The target is the flagellar protein FliJ from Nitrobacteraceae: MKSRDRKIRRIAAVQAKMHRLAEWELIECRAKEHELQERQRRIIEGFNDGNGVPPLAAQNAGQNLRTASVEQGVLAKAKERLASQAMTEARKLKQVLRMAGTVARQAFREQERRVLEEVTETAAKRPAERMQANETSSDR

The starting design is a 64-residue minibinder: MLASVSTPRNRAIADRIVAQALEEGDGDLEAAHRRARELLVRNGLDPNDPEVSRRIKRNALELR

Computed backbone of the complex, before any changes:
Amino acid sequence: MKSRDRKIRRIAAVQAKMHRLAEWELIECRAKEHELQERQRRIIEGFNDGNGVPPLAAQNAGQNLRTASVEQGVLAKAKERLASQAMTEARKLKQVLRMAGTVARQAFREQERRVLEEVTETAAKRPAERMQANETSSDR
Amino acid sequence: MLASVSTPRNRAIADRIVAQALEEGDGDLEAAHRRARELLVRNGLDPNDPEVSRRIKRNALELR
């Protein structure tokens, strides 16, 4: 029972790290998406502010916006996948923590039984020390 | 300007940085993420290198 308690605690620790990893990956993806959106905004502002923008600079801005639009689509799909994975890992962690609680209660009950058995065994083992034989005293 | 995280030396540096940022963040993953990127740049490493994401995953699985 204690062996199972140690094993489930190790599993819970691993699952907690898996959940933290999933959250980190989602945060990283959102940060990349934010940086990309800021880049797109700066390209648009530069284009709108450039009254004498050369045709090559305007063409480059257009190409950069198309490239950014494709990248945004990739990040949006990755964000959706990572959010789903984070939810899955959170569910797994919750399940493992419930199991750990059950195993811990079982280990606690087993510990109580063992302590009781030890007390009873010690009492049976020390007849001379049970000079308080009055404990068994006739008055049962 | 910023170096790739692909060399063994730079991967080891990135691993320590990620671990430190997670510890310093103490449950605040947004703060840990900002700190990790800051530390990577301070060490001359590209925080947008795909290897950074791989090191984060490796670090979490090693239970540190």

The site is a helical stretch of the target where the nonpolar Leu21, Trp24 and Ile27 lie among charged residues, including Lys17, Arg20, Glu25, Glu28 and Glu35. The starting binder meets it mainly with helices 2 and 3, while helix 1 contributes Leu22. All structures and binding outcomes described here come from computation, and none has been measured.

Each step makes one or more substitutions in the best design so far and is judged against that design. Substituted residues always belong to the binder.

## Step 1: position 61

What happens when Leu61, on helix 3, is changed to Arg?

Result: Predicted affinity decreases. Leu61 rests against the target's Met18, whereas the arginine variant cannot be placed reliably, so its contacts are unknown. A positive charge may be unwelcome so near the target's Lys17 and Arg20. Leu61 stays.

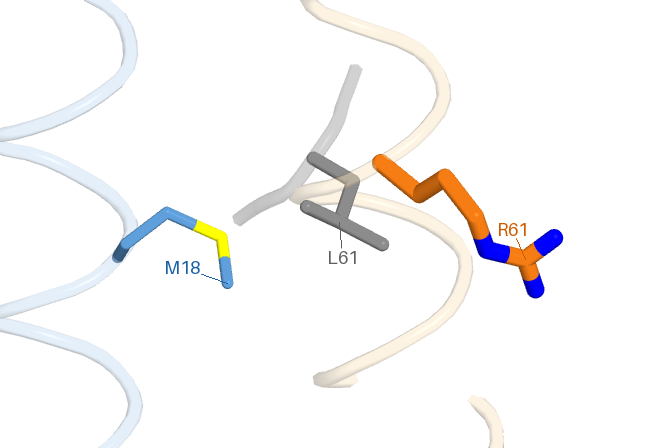
Leu61 to Arg near the target's Met18, with the variant laid onto the earlier pose, the old side chain in gray, the new one in orange and the target residue in blue. The close-ups each come from a single predicted structure, whose polar contacts are dashed; the description keeps to bonds found in a majority of the models.

## Step 2: position 53

Ser53 to Thr adds a methyl group on helix 3. How does the design respond?

Result: Computed binding is about the same. Serine forms a hydrogen bond with the target's Glu28, which threonine only grazes, and the binder's Ala32 loses contact with the target's Trp24. Neither interaction seems decisive, and Ser53 is retained.

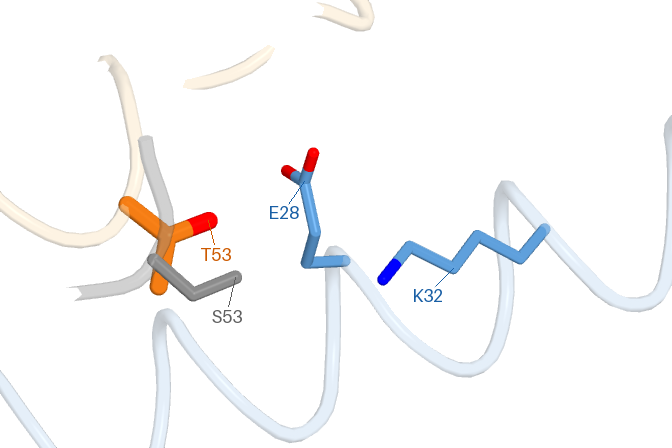
Ser53 to Thr, with the target's Glu28 and Lys32.

## Step 3: position 22

What is the effect of Leu22 to Val, which shortens a side chain on helix 1?

Result: The modelled interface holds steady. Both residues lie against the target's Trp24, so the smaller nonpolar group apparently serves as well here. The substitution is not carried forward.

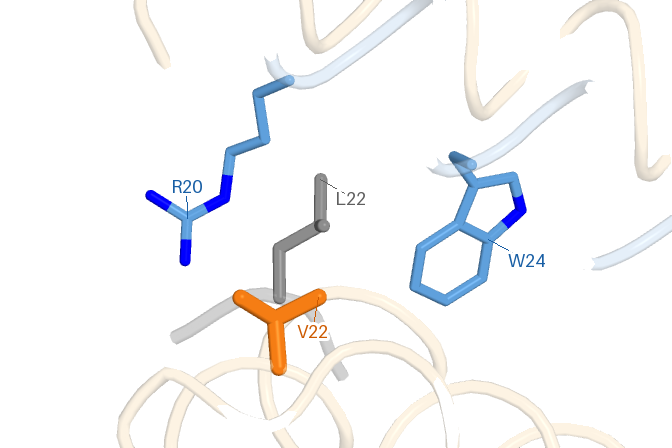
Leu22 to Val beside the target's Arg20 and Trp24.

## Step 4: position 56

Ile56 to Leu moves a branch point on helix 3. Does that matter?

Result: Predicted affinity is essentially unchanged. Either isomer touches the target's Trp24. Around that ring, the binder's Ala60 gains a contact and its Ala32 loses one, which may be an even trade. The starting design remains the best so far.

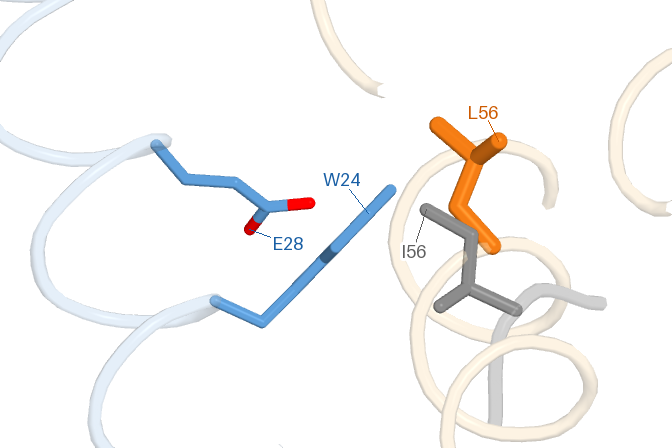
Ile56 to Leu near the target's Trp24 and Glu28, with the old binder laid onto the new pose.

## Step 5: positions 22, 33 and 48

What comes of combining Leu22 to Phe on helix 1, His33 to Phe on helix 2 and Asn48 to Asp in a loop?

Result: Computed binding stays roughly level. Phe22 meets the target's Trp24 as leucine does, and Phe33 takes over histidine's contacts with the target's Trp24, Ile27 and Glu28. Where Asn48 only brushes the target's Glu35, Asp48 forms a salt bridge with the target's Lys32.

The binder also shifts. Its Arg37 settles against the target's Lys32 and Glu35, and its Lys57 pairs with the target's Glu28. Meanwhile its Leu29 leaves the target's Arg20 and Glu23, and its Ala32 leaves the tryptophan. The gains and losses may cancel, and none of these substitutions is kept.

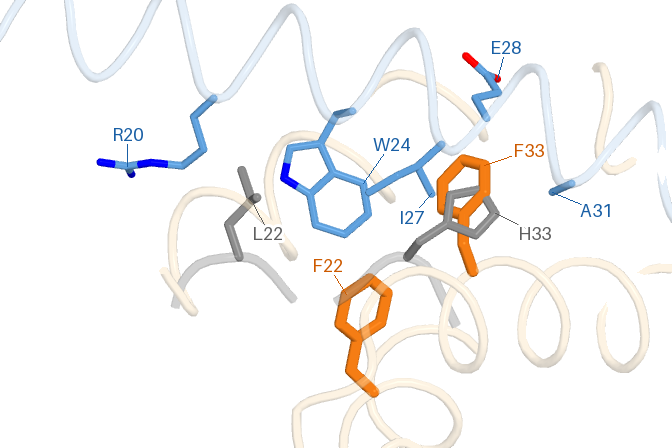
His33 to Phe and Leu22 to Phe, with the target's Arg20, Trp24, Ile27, Glu28 and Ala31.

## Step 6: positions 56, 62 and 64

How does the binder fare with Ile56 to Ala and Glu62 to Ala on helix 3, plus Arg64 to Pro at the chain's end?

Result: Predicted affinity increases greatly. Ala56 still touches the target's Trp24 despite its smaller size, and position 62 has no lasting target contact before or after. Arg64 has none either, but Pro64 makes a backbone hydrogen bond to the target's Arg20. The binder's Leu63 now leans on that arginine too, while its Leu29 and Ala32 lose the target's Ile27 and Trp24, respectively.

Less bulk at position 56 might let helix 3 sit better, and proline might restrain the tail in a useful shape. Because the changes arrive together, none can be credited alone. All three are carried forward.

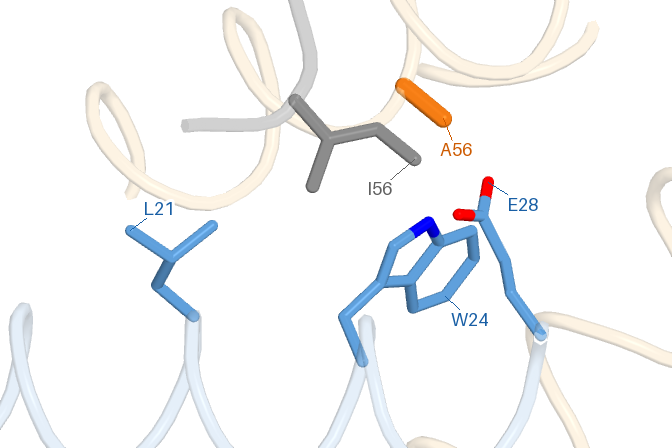
Ile56 to Ala among the target's Leu21, Trp24 and Glu28.

## Step 7: position 53

What does an aromatic ring do on helix 3, in the form of Ser53 to Tyr?

Result: The variant is expected to bind about as well as the best design so far. Tyrosine trades serine's hydrogen bond to the target's Glu28 for packing against both that residue and Trp24. The backbone of the binder's Leu61 gains a hydrogen bond to the target's Arg20, but its Ala56 and Lys57 stop packing against the target's Trp24 and Glu25, respectively. The ring seems only to redistribute contacts, and serine stays.

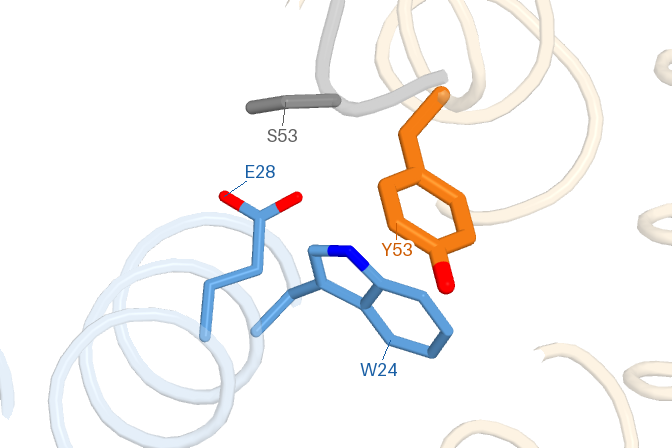
Ser53 to Tyr, with the target's Trp24 and Glu28.

## Step 8: position 63

Leu63 to Glu puts a negative charge in the binder's tail. What follows?

Result: Computed binding goes down. Leu63 lies against the target's Arg20 and hydrogen-bonds to it through the backbone, while Glu63 makes only a glancing contact with the target's Lys17. An acid looks like a natural partner for these basic residues, yet no salt bridge appears. Leucine probably keeps the tail better seated, and it is retained.

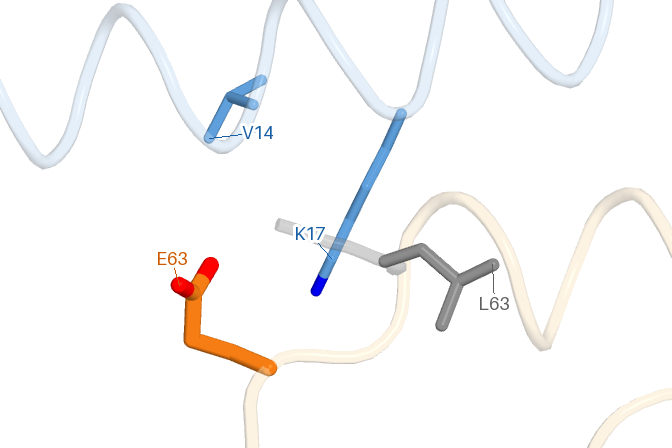
Leu63 to Glu near the target's Val14 and Lys17, with the old binder laid onto the new pose.

## Step 9: position 57

How does Lys57 to Asn, on helix 3, affect the design?

Result: The modelled interface deteriorates sharply. Lysine lays its long side chain against the target's Leu21 and Glu25 and forms a salt bridge with the latter. The shorter, neutral asparagine holds no stable contact with the target.

Elsewhere, the binder's Leu29 and Ala36 pick up the target's Ile27 and Trp24, respectively, and its Leu63 stops packing against the target's Arg20. The loss of both reach and charge is the likely cause of the drop. Lys57 stays.

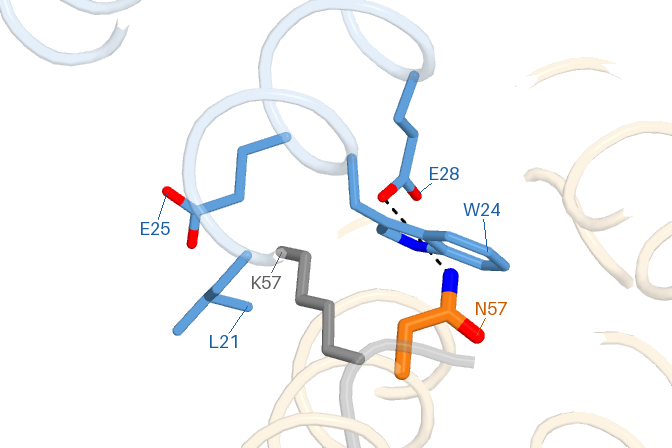
Lys57 to Asn, with the target's Leu21, Trp24, Glu25 and Glu28.

## Step 10: positions 57, 60 and 61

What if helix 3 takes Lys57 to Arg, Ala60 to Ser and Leu61 to Ile at once?

Result: This is expected to be a much weaker binder. Arg57 preserves the contact with the target's Leu21 and the salt bridge to its Glu25, but no longer packs against that glutamate. Ala60 has packing and a backbone hydrogen bond with the target's Arg20, whereas Ser60 merely skims the target's Lys17, Arg20 and Leu21. Position 61 gives up touching the target's Leu21 for a backbone hydrogen bond to its Lys17.

Each change looks conservative, yet together they thin the packing along the helix, which may explain the decline. Their separate effects are unknown, and all are dropped.

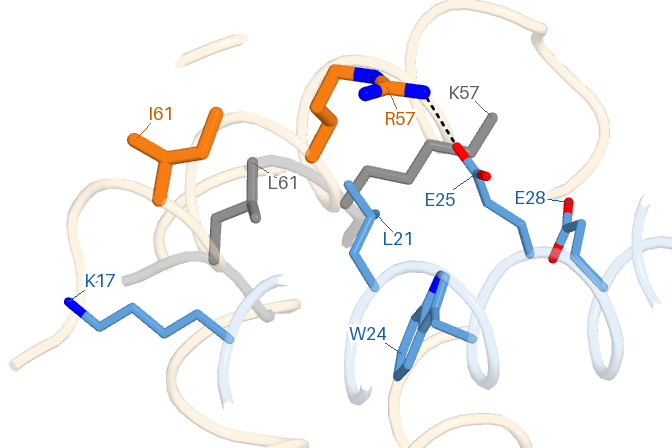
Lys57 to Arg and Leu61 to Ile, with the target's Lys17, Leu21, Trp24, Glu25 and Glu28.

## Step 11: position 60

Ala60 to Leu enlarges a nonpolar side chain on helix 3. What is the outcome?

Result: The modelled interface improves. Alanine's contacts are with the target's Arg20, while leucine reaches the target's Trp24. Covering that broad indole ring with a hydrophobic side chain plausibly outweighs the packing lost elsewhere, as the binder's Leu22 eases off the tryptophan and its Leu63 off the arginine. Leu60 becomes part of the best design so far.

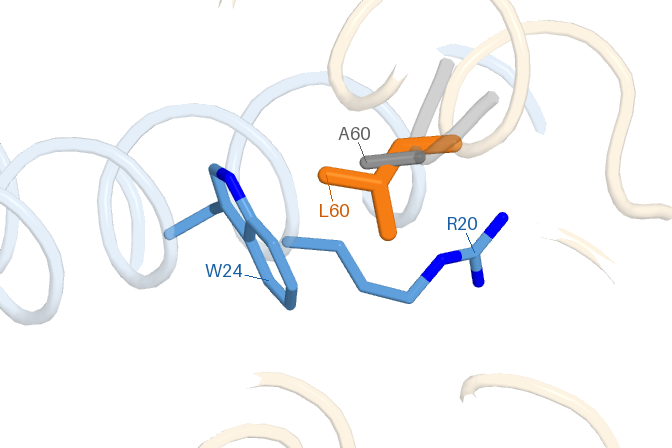
Ala60 to Leu beside the target's Arg20 and Trp24.

## Step 12: position 53

Does a longer polar side chain, from Ser53 to Gln, make a difference?

Result: Predicted affinity hardly moves. Glutamine keeps the hydrogen bond to the target's Glu28, packs against it and adds a hydrogen bond to the target's Trp24. The binder's His33 also gains packing and a hydrogen bond with that glutamate. These added contacts do not explain the flat outcome. Ser53 remains.

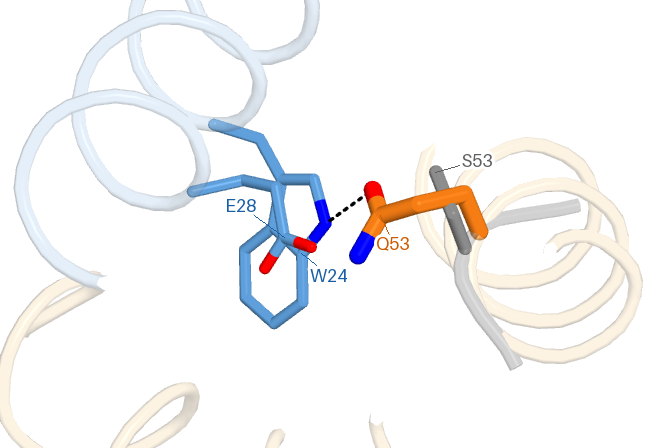
Ser53 to Gln near the target's Trp24 and Glu28.

## Step 13: position 22

What does Leu22 to Ile do on helix 1?

Result: Computed binding shows little change. By now Leu22 is only in faint contact with the target's Trp24, and isoleucine has no persistent partner, so there is probably little to lose. The binder's Asn48 gains a hydrogen bond to the target's Glu35 and its Leu63 returns to the target's Arg20, without net benefit. Leucine is kept.

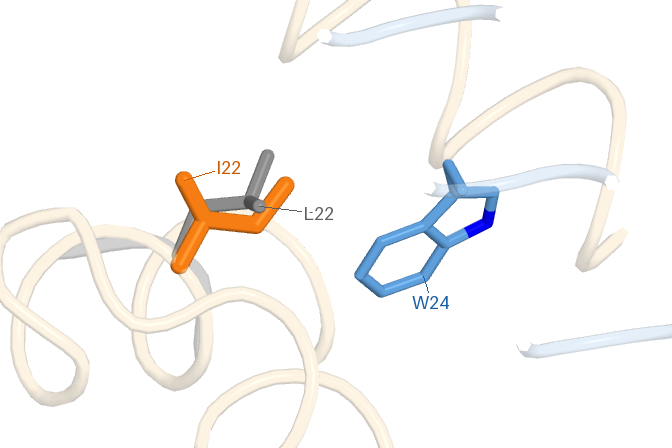
Leu22 to Ile, with the target's Trp24.

## Step 14: position 60

How does the design respond to Leu60 to Asp, which places an acid on helix 3?

Result: Predicted affinity decreases steeply. Leu60 sits against the target's Trp24, but the aspartate variant has no trustworthy placement from which to read contacts. A reasonable inference is that a short, charged group cannot replace the nonpolar packing and is costly to remove from water. Leu60 stays.

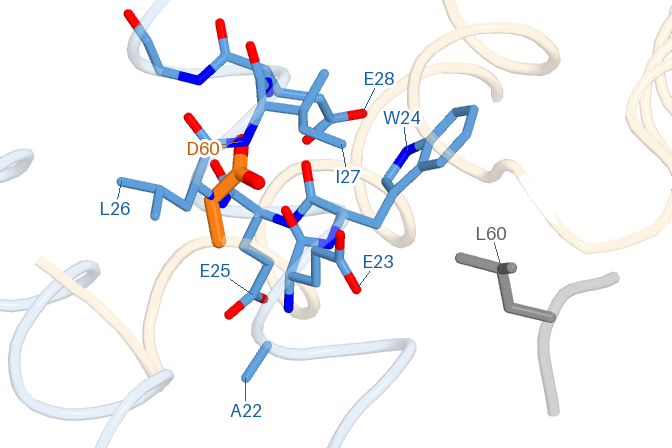
Leu60 to Asp, with the variant laid onto the earlier pose beside the target's Ala22 through Cys29, including Trp24.

## Step 15: position 53

With Ala56 and Leu60 now on the same helix, what does Ser53 to Thr do?

Result: The modelled interface is neither better nor worse. This time threonine keeps the hydrogen bond to the target's Glu28 and also rests against it. The outcome matches step 2, where the bond is lost, suggesting that little depends on it. Threonine is not adopted.

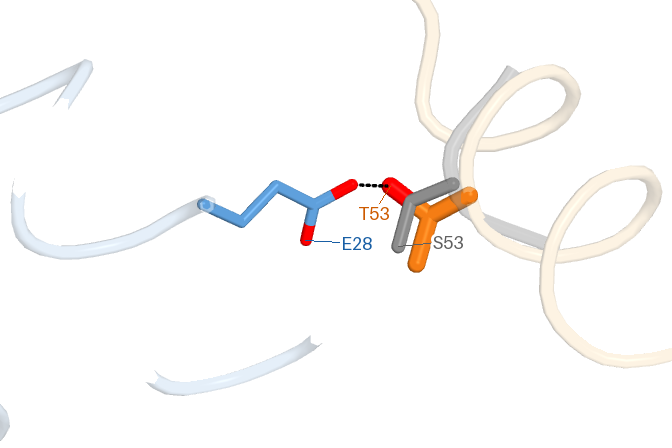
Ser53 to Thr next to the target's Glu28.

## Step 16: position 61

What is the effect of Leu61 to Tyr, near the end of helix 3?

Result: Expected binding strength is much the same. The backbone hydrogen bond to the target's Lys17 persists, and the ring adds packing against that lysine. The binder's Leu60 gains a backbone hydrogen bond to the target's Arg20, while its Leu29 loses the target's Glu23. There seems to be room for a large neutral residue but no reward, and Leu61 is retained.

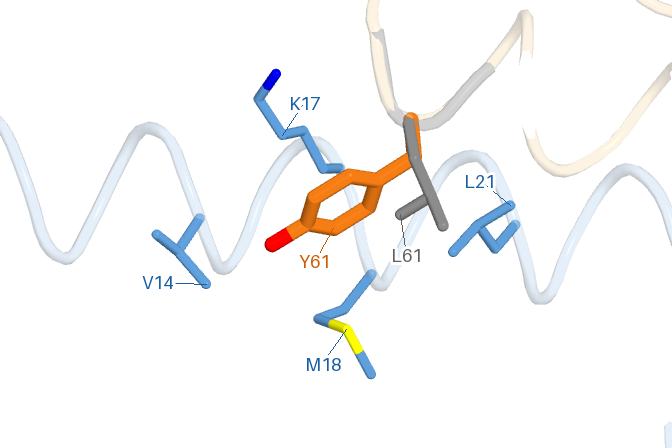
Leu61 to Tyr among the target's Val14, Lys17, Met18 and Leu21.

## Step 17: positions 53, 56 and 60

What happens when Ser53 to His, Ala56 to Val and Leu60 to Gln are combined on helix 3?

Result: Computed binding goes down by a wide margin. His53 keeps the hydrogen bond to the target's Glu28 and adds packing and a hydrogen bond with its Glu25. Val56 touches the target's Trp24, as alanine does, but Gln60 leaves that ring to hydrogen-bond with the target's Arg20.

The binder's His33 gains contact with the target's Glu28. However, its Lys57 loses both packing and salt bridge with the target's Glu25, and its Pro64 loses the backbone bond to the target's Arg20. The losses at positions 57 and 60 are plausible causes, given steps 9 and 14, though no single substitution can be blamed. None is kept.

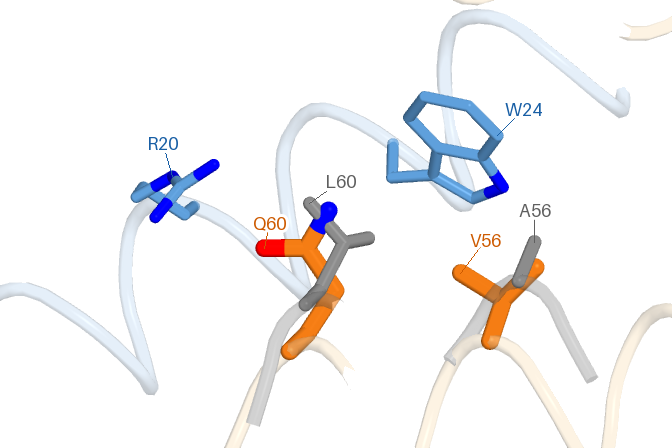
Leu60 to Gln and Ala56 to Val, with the target's Arg20 and Trp24.

## What the target favors

The best design overall comes from step 11: MLASVSTPRNRAIADRIVAQALEEGDGDLEAAHRRARELLVRNGLDPNDPEVSRRAKRNLLALP

It carries Ile56 to Ala, Ala60 to Leu, Glu62 to Ala and Arg64 to Pro. Its interface is modelled with confidence, and it is expected to be a much stronger binder than the start.

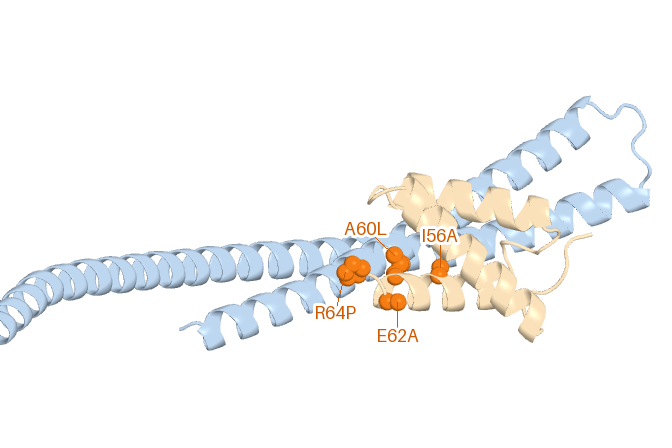
The final complex, with the target in pale blue, the binder in pale orange and the side chains that differ from the start as orange spheres.

The predictions favor a binder that surrounds the target's Trp24, here with Leu29, His33, Ala56 and Leu60. The clearest preferences lie on helix 3: a sizeable nonpolar side chain at position 60, and a long, positive one at 57, where lysine spans the target's Leu21 and Glu25. On helix 2, Glu30 rests on the target's Ile27 and Arg37 pairs with the target's Glu35, although neither is tested by substitution.

At the binder's tail, the favored design makes backbone hydrogen bonds from Leu61 and Leu63 to the target's Lys17, and from Pro64 to the target's Arg20. The binder's Ala56, Ala62 and Pro64 are supported only as a set. Positions 22 and 53 accept several side chains without a predicted gain, so extra contacts alone are a poor guide.

The predictions argue against asparagine at 57, arginine at 61, glutamate at 63 and aspartate at 60. Neutral polar residues at 60 also look unfavorable, though they appear only alongside other substitutions.